The target is a DUF2478 domain-containing protein from Sphaerochaeta, and the binder is a nanobody of 119 residues.

Target sequence: MCCKGSSVQASITFYAAERDQGKTTSLFPLIQQLAIQKKRVCGVLALANPEKTVYRLKDLFSQEERLALCEQPIGQGKRIGRFYLDEQAFDWANAQIIRNLEYSQVAIFDEIGRLEIAGEGLARSFRKALDTPGLQVFATVRIPFIEAVLNSFSIPKERVEIKYVGYKE

Starting nanobody: QLQLVETGGGLVKPGGSLRLSCVVSGFKVSDDIIAWVRQAPGKELEWVSSIESSDGDIYYEDSVKGRFTISTDNAKNTLYLQMSSLKPEDTAVYYCARFDEDKFSFDYWGQGTQVTVSS

Predicted complex (target, then binder):
């Protein structure tokens, strides 16, 4: 059968959304398709409470969660916008993803944006995933950040399939 | 006891229409994400459409968009798939299934109903 050669880079799909579209909701069709196909999936989702005052990172491989962003102080007091950021949650998420890349057919990154453009957040695991031969990488990216993400991770535009989400039929 | 029961399948000519029903018991269609999934002969399972009626979020696989309509009747605790402009490639067993967001998997399935699109 067709062999995935070592020179084949990860395939990359961006789900590009406007700022007010639910990022995790835009991934639900993909996740349901992958669940049906019984694909081995790693990556993380960014899950918010209804008030969007708390975000948890959920590891798709283990189903474990960590509090990552909160409007109240957490972690070492580092801030981004109105949130306090727990760097240990991102360290954990990066480690989980990197450890499981070789066992996965798909990696999902829920929100690659301002943190990752600055080399923080999920940047370490995202970079590693992009360099994993045979892997399918899916990421949600806000439309204004597409070019900055491509530049920050040195991704040629022709390498990425961009699907614009948020349409209601 | 959680159950999903599909009905409404049958033989139809290309271009025809069918409405599938999925009667749910043991949980409310309004509280969960319910999907239609199909399996054509000799093929893998394929996700078709999903609805979360509480939020009104509806999703379709690209090949059925514009031809199929998912809906619910919460009073009857029933999920529907209205299929129109049917094509031979829509021939499959159609299942309804509940998606578990916590485990990202389908945990309860119906027995399926056969749809055959043929001259």
């Amino acid at each position: 059968m067709c062999c995935k050669g070592s020179s084949v880079q990860a395939s990359i799909t961006f789900y590009a959304a406007e700022r007010d579209q639910g990022k995790t909701t835009s991934l639900f069709p993909l996740i349901q398709q992958l669940a049906i196909q019984k694909k081995r999936v790693c990556g993380v989702l960014a899950l918010a409470n209804p008030e969007k005052t708390v975000y948890r990172l959920k590891d798709l491989f283990s189903q474990e969660e960590r509090l990552a962003l909160c409007e109240q102080p957490i972690g070492q007091g580092k801030r981004i916008g109105r949130f306090y950021l727990d760097e240990q949650a991102f360290d954990w998420a990066n480690a989980q993803i990197i450890r499981n890349l070789e066992y996965s057919q798909v990696a999902i990154f829920d929100e690659i944006g301002r943190l990752e453009i600055a080399g923080e957040g999920l940047a370490r695991s995202f970079r590693k995933a992009l360099d994993t031969p045979g892997l399918q990488v899916f990421a949600t990216v806000r439309i204004p950040f597409i070019e900055a993400v491509l530049n920050s991770f040195s991704i040629p535009k022709e390498r990425v399939e961009i699907k614009y989400v948020g349409y209601k039929e | 006891q959680l159950q999903l029961v599909e009905t409404g399948g049958g033989l139809v000519k290309p271009g025809g229409s069918l409405r599938l029903s999925c009667v749910v018991s043991g949980f409310k269609v309004s509280d969960d994400i319910i999907a239609w999934v199909r399996q054509a002969p000799g093929k893998e399972l394929e996700w078709v459409s999903s609805i979360e009626s509480s939020d009104g979020d509806i999703y379709y696989e690209d090949s059925v968009k514009g031809r199929f309509t998912i809906s619910t009747d919460n009073a009857k605790n029933t999920l529907y798939l209205q299929m129109s402009s049917l094509k031979p490639e829509d021939t499959a067993v159609y299942y309804c299934a509940r998606f578990d967001e916590d485990k990202f998997s389908f945990d309860y399935w119906g027995q399926g109903t056969q749809v055959t699109v043929s001259s």

The site centres on a largely helical stretch of the target, where hydrophobic Phe28, Pro29, Ile31, Ala35 and Ile36 lie among polar Thr25, Ser26, Gln32 and Gln33. Strand residues Lys58 and Gln63 and loop residue Leu60 complete it. Both chains are numbered sequentially, without an antibody scheme.

All structures and outcomes here are computed predictions, unverified by experiment. Each candidate is compared with the parent sequence, meaning the best design so far.

## Candidate 1

Could Ile33→Val + Phe99→Val boost binding to the target? No, predicted binding falls sharply.

In the parent sequence, Ile33 in CDR1 rests on target Phe28, and Phe99 in CDR3 covers target Ile31 and Gln32. Valine shortens both side chains, plausibly removing support against the helix, but the variant's placement is too uncertain to assign new contacts.

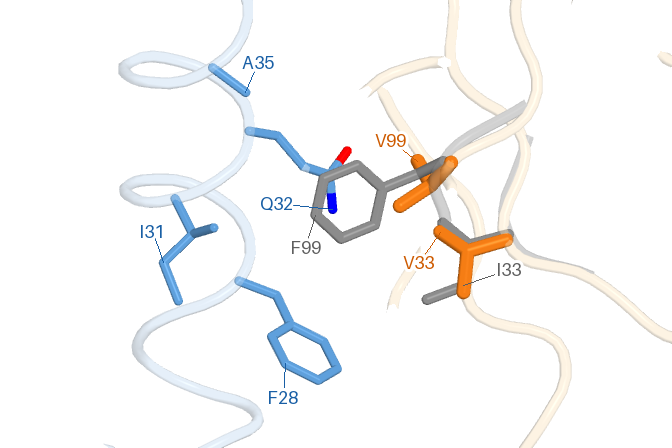
Ile33→Val + Phe99→Val is laid onto the parent's pose, with old side chains gray, new ones orange, and target Phe28, Ile31, Gln32 and Ala35 blue. Here and below, any dashes link polar atoms that lie close in one sampled model; the text counts only contacts that most of the models share.

## Candidate 2

Is Phe99→Leu + Phe104→Trp worth synthesizing for tighter binding? No, it is expected to bind worse.

Leu99 keeps target Gln32 but loses Ile31. Phe104, also in CDR3, sits among target Ile31, Leu45, Lys58 and Leu60, whereas the larger tryptophan meets Phe28 and Ile31. Either change in packing could be responsible.

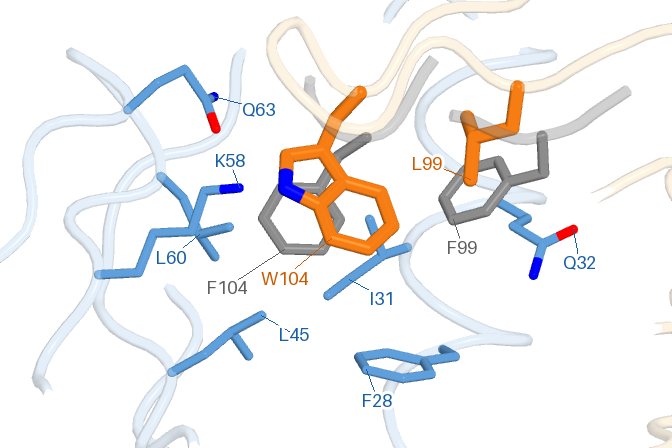
Phe99→Leu + Phe104→Trp is shown with target residues including Phe28, Ile31, Gln32 and Lys58.

## Candidate 3

Does Glu101→Lys sacrifice binding strength? No, predicted strength improves, and the mutation is carried forward.

Glu101 in CDR3 lies against target Phe28, while lysine only grazes Phe28 and Lys58. The mutation reverses a charge, but these contacts do not explain the gain.

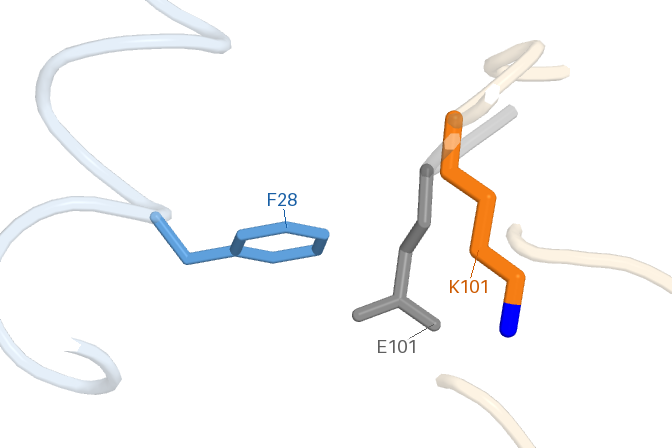
Glu101→Lys is shown beside target Phe28.

## Candidate 4

Does Phe99→Leu + Phe104→Tyr strengthen, weaken or preserve binding? It weakens it greatly, by this estimate.

Binder position 99 goes from resting on target Gln32 to scarcely reaching it. Tyr104 keeps target Ile31 and adds Ala35, but gives up Leu45, Lys58, Leu60 and Gln63. Its hydroxyl may suit that partly greasy patch poorly, though neither mutation is tested alone.

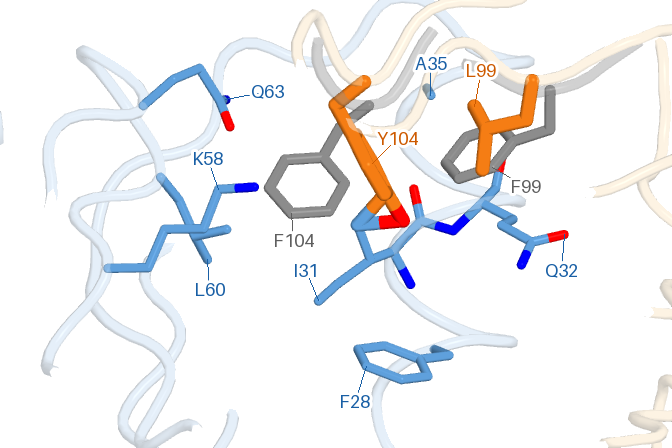
Phe99→Leu + Phe104→Tyr is shown with target residues including Ile31, Gln32, Ala35 and Leu60.

## Candidate 5

Does Phe99→Ser + Lys103→Asn give better affinity than the parent sequence? No, predicted affinity is poorer.

Serine retains little of the ring's contact with target Gln32, and binder Trp47 loses its hydrogen bond to that glutamine. CDR3 position 103 only brushes target Gln63 before and after, so the losses around Gln32 seem the likelier cause.

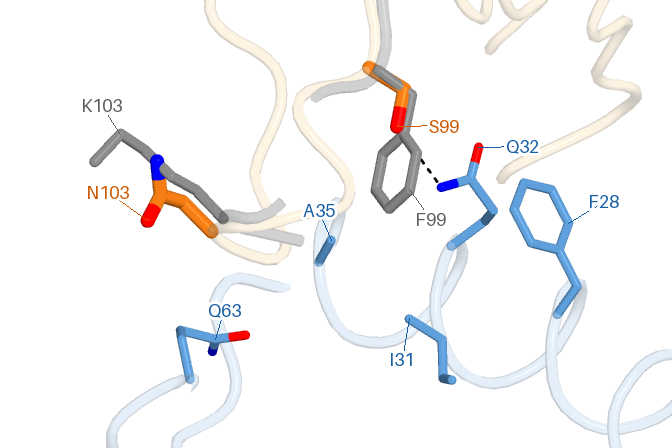
Phe99→Ser + Lys103→Asn is shown with target Phe28, Ile31, Gln32, Ala35 and Gln63.

## Candidate 6

Could Asp32→Tyr boost binding? No, modelled binding stays about level, and the mutation is set aside.

Neither side chain at this CDR1 position makes lasting contact with the target, so the added ring apparently has nothing to grip.

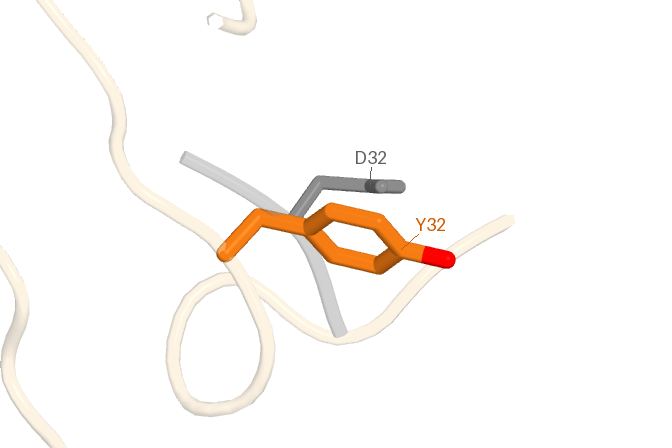
Asp32→Tyr is shown with no target residue close enough to draw.

## Candidate 7

Is Ala35→Leu worth making if the goal is tighter binding? Probably not, as predicted binding hardly changes, and the parent sequence stays.

Leucine at this CDR1 position presses on target Gln32, which alanine only skims. Elsewhere, binder Asp102 gains a salt bridge to target Lys58, binder Trp47 trades packing on target Gln32 for Ile36, and binder Trp109 loses that isoleucine. The gains and losses may cancel.

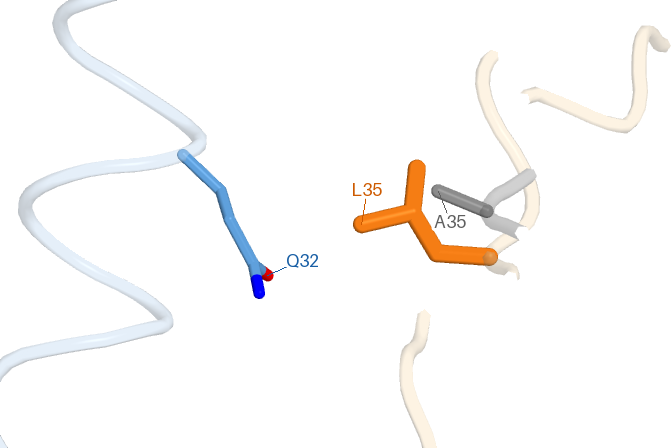
Ala35→Leu is shown beside target Gln32.

## Candidate 8

Does Phe99→Thr + Phe106→His sacrifice binding strength? Yes, computed strength drops.

Phe106 in CDR3 spans target Gln32, Ala35 and Ile36. Histidine keeps Ile36 and hydrogen-bonds to Gln32, which binder Thr99 hardly reaches. Binder Trp47 and Ser50 both lose their hydrogen bonds to that glutamine. New contacts with target Phe28 and Gln33 apparently cannot offset replacing two hydrophobic rings with more polar groups.

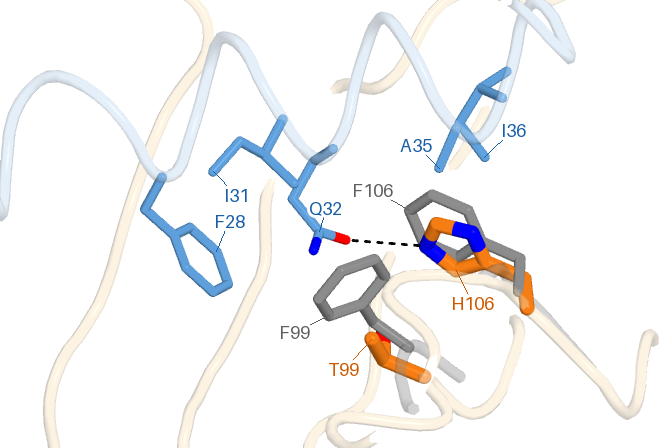
Phe99→Thr + Phe106→His is shown with target Phe28, Ile31, Gln32, Ala35 and Ile36.

## Candidate 9

Does Ser50→Thr + Ser105→Arg improve on the parent sequence's affinity? No, predicted affinity is about equal, and neither mutation is kept.

Threonine in CDR2 preserves serine's hydroxyl and the hydrogen bond to target Gln32, adding some packing there. CDR3 position 105 only grazes target Ala35 with either side chain, so the interface changes little.

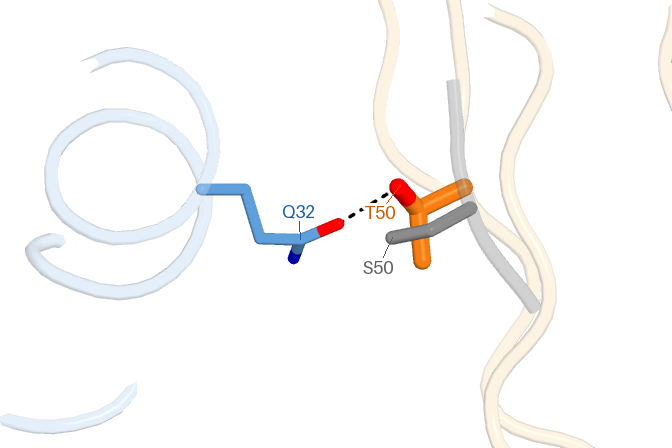
Ser50→Thr is shown beside target Gln32.

## Candidate 10

Does Tyr59→Phe + Phe104→Val give better affinity than the parent sequence? Yes, modelled affinity is better, and both mutations are carried forward.

CDR2 position 59 sheds its hydroxyl, staying on target Thr25 and Pro29 but leaving Phe28. Val104 keeps only target Gln63, losing Ile31, Leu45, Lys58 and Leu60. The reduced packing does not explain the improvement, but position 104 evidently can do without a ring.

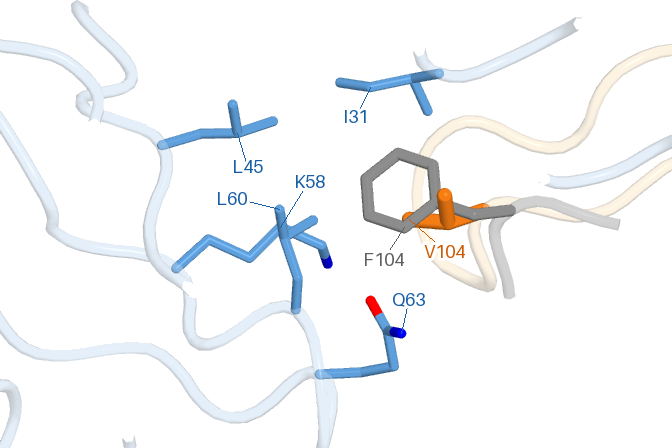
Phe104→Val is shown with target Ile31, Leu45, Lys58, Leu60 and Gln63.

## Candidate 11

Could Phe59→Arg + Phe106→Leu boost binding? No, it is predicted to reduce binding.

Arg59 swaps packing on target Thr25 for a hydrogen bond and lies along Ser26 and Pro29. Leu106 holds target Gln32 and Ile36 but misses Ala35. Binder Ile33 and Phe99 gain packing, while binder Ser50 loses its bond to target Gln32 and binder Val104 leaves target Gln63. Flat rings may fit the helix better at one or both mutated positions.

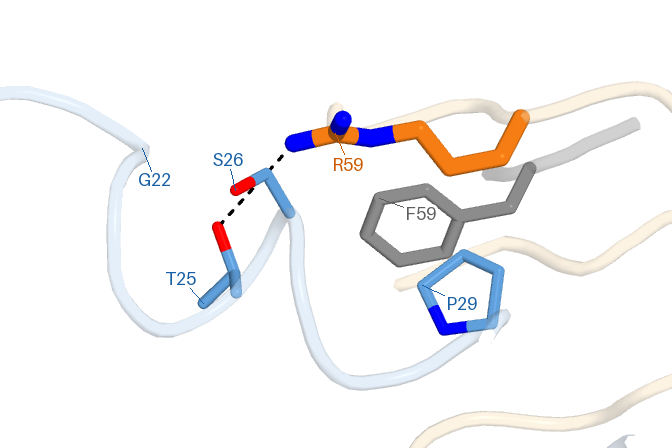
Phe59→Arg is shown with target Gly22, Thr25, Ser26 and Pro29.

## Candidate 12

Is Ile33→Trp + Val104→Leu worth synthesizing? Yes, it is expected to bind more tightly, and it becomes the parent sequence.

Ile33 now only brushes target Gln32, whereas tryptophan covers both Phe28 and Gln32. Position 104 moves from target Gln63 to Ile31 and Lys58. Binder Phe99 also gains target Phe28, though binder Trp47 stops packing against target Gln32. Together, the larger side chains probably bury more hydrophobic surface.

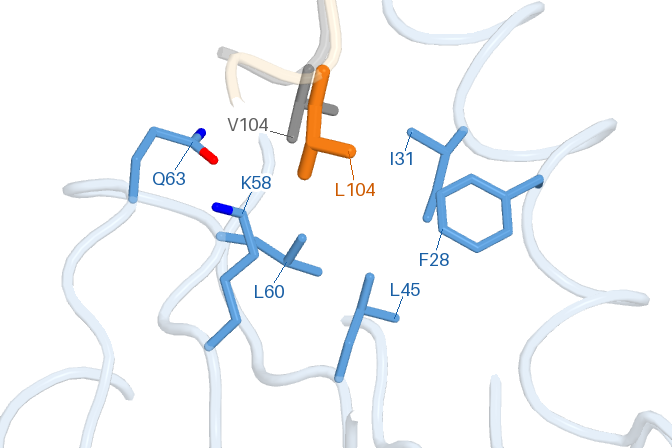
Val104→Leu is shown with target Phe28, Ile31, Leu45, Lys58, Leu60 and Gln63.

## Candidate 13

Does Glu52→Asp sacrifice binding strength? No, predicted strength is roughly preserved, and the parent sequence stays.

This CDR2 side chain shortens but keeps its charge, and neither version steadily engages the target.

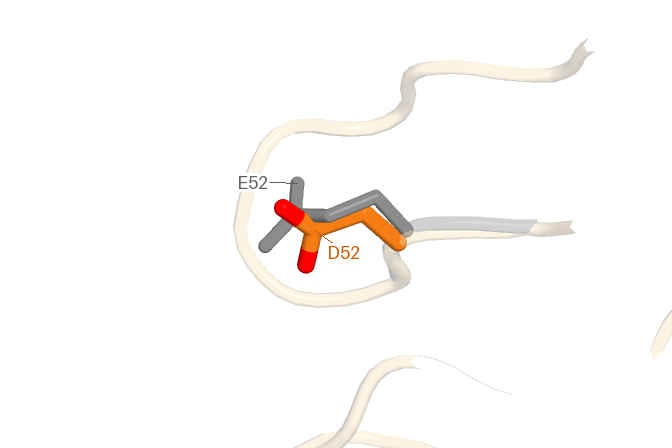
Glu52→Asp is shown with no target residue near enough to draw.

## Candidate 14

Would Phe99→His + Leu104→Ala strengthen, weaken or preserve binding? The prediction is a large weakening.

Phe99 lies against target Phe28 and Gln32, but histidine finds no stable contact. Ala104 loses target Ile31 and Lys58, merely skimming Ala35 and Gln63, and binder Asp102 loses its backbone hydrogen bond to target Lys58. CDR3 seems to loosen despite some new packing outside that loop.

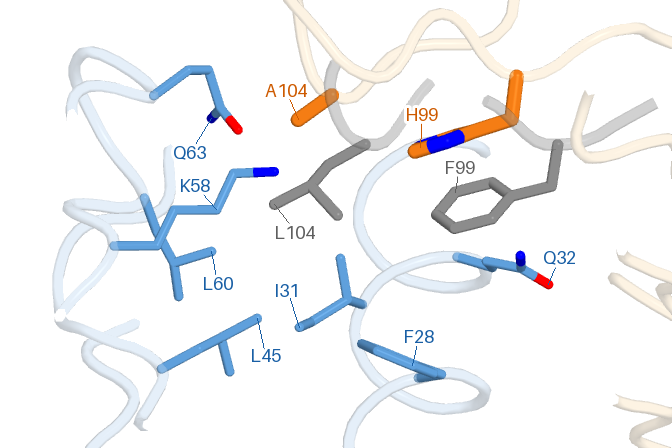
Phe99→His + Leu104→Ala is shown with target residues including Phe28, Ile31, Gln32 and Lys58.

## Candidate 15

Does Asp57→Asn give better affinity than the parent sequence? Yes, computed affinity improves, and the mutation is kept.

Asp57 in CDR2 hardly reaches target Thr25, while asparagine settles against it. A neutral amide is generally easier to bury than a carboxylate, which may explain the gain. It comes even though binder Trp33 loses target Gln32 and binder Trp47 loses its backbone hydrogen bond to target Gln33.

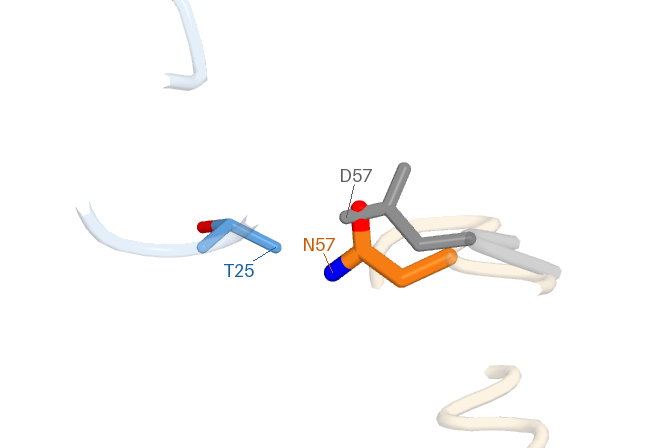
Asp57→Asn is shown beside target Thr25.

## Candidate 16

Could Leu104→Val + Phe106→Glu boost binding? No, modelled binding is far weaker.

Val104 keeps target Ile31 and exchanges Lys58 for Phe28. Glu106 forms a salt bridge with target Lys38 but abandons the ring's packing on Gln32, Ala35 and Ile36. Valine was tolerated at 104 earlier, so replacing a hydrophobic ring with a charge is the likelier cause.

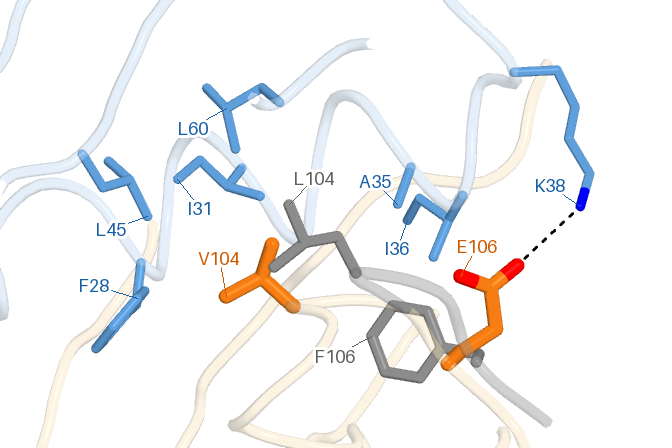
Leu104→Val + Phe106→Glu is shown with target residues including Phe28, Ile31, Ile36 and Lys38.

## The resulting design

Candidate 15 is the best overall and is predicted to bind far better than the start. It carries Ile33→Trp + Asp57→Asn + Tyr59→Phe + Glu101→Lys + Phe104→Leu.

Final sequence: QLQLVETGGGLVKPGGSLRLSCVVSGFKVSDDWIAWVRQAPGKELEWVSSIESSDGNIFYEDSVKGRFTISTDNAKNTLYLQMSSLKPEDTAVYYCARFDKDKLSFDYWGQGTQVTVSS

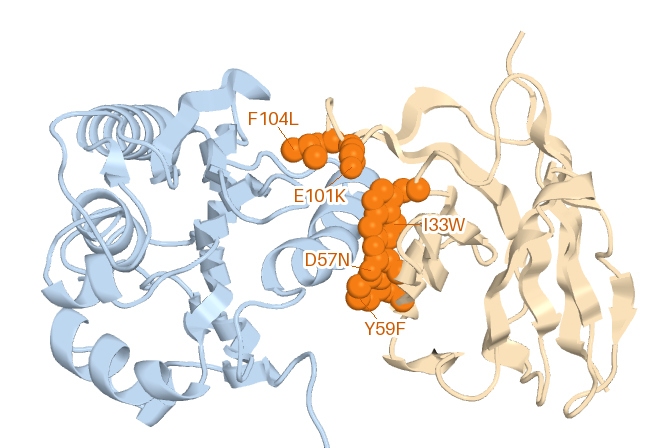
The whole complex shows the target in pale blue, the binder in pale orange, and side chains that differ from the start as orange spheres.

The predictions favor aromatic binder residues along the target helix: Trp33 on Thr25 and Phe28, Phe59 on Thr25, Ser26 and Pro29, Phe99 on Phe28 and Gln32, and Phe106 on Gln32, Ala35 and Ile36. The binder's framework residues Val37, Leu45 and Trp47 cover target Ile36. Hydrogen bonds link binder Trp47 and Ser50 to target Gln32, and a backbone hydrogen bond links binder Asp102 to target Lys58.

They also favor neutral Asn57 and, for unclear reasons, Lys101 in the binder, and a medium hydrophobic side chain such as leucine fits at 104. They argue against smaller or more polar replacements for Phe99 and Phe106: every candidate with one fares worse, although each carries a second mutation. New polar contacts appear to be a poor trade for those rings.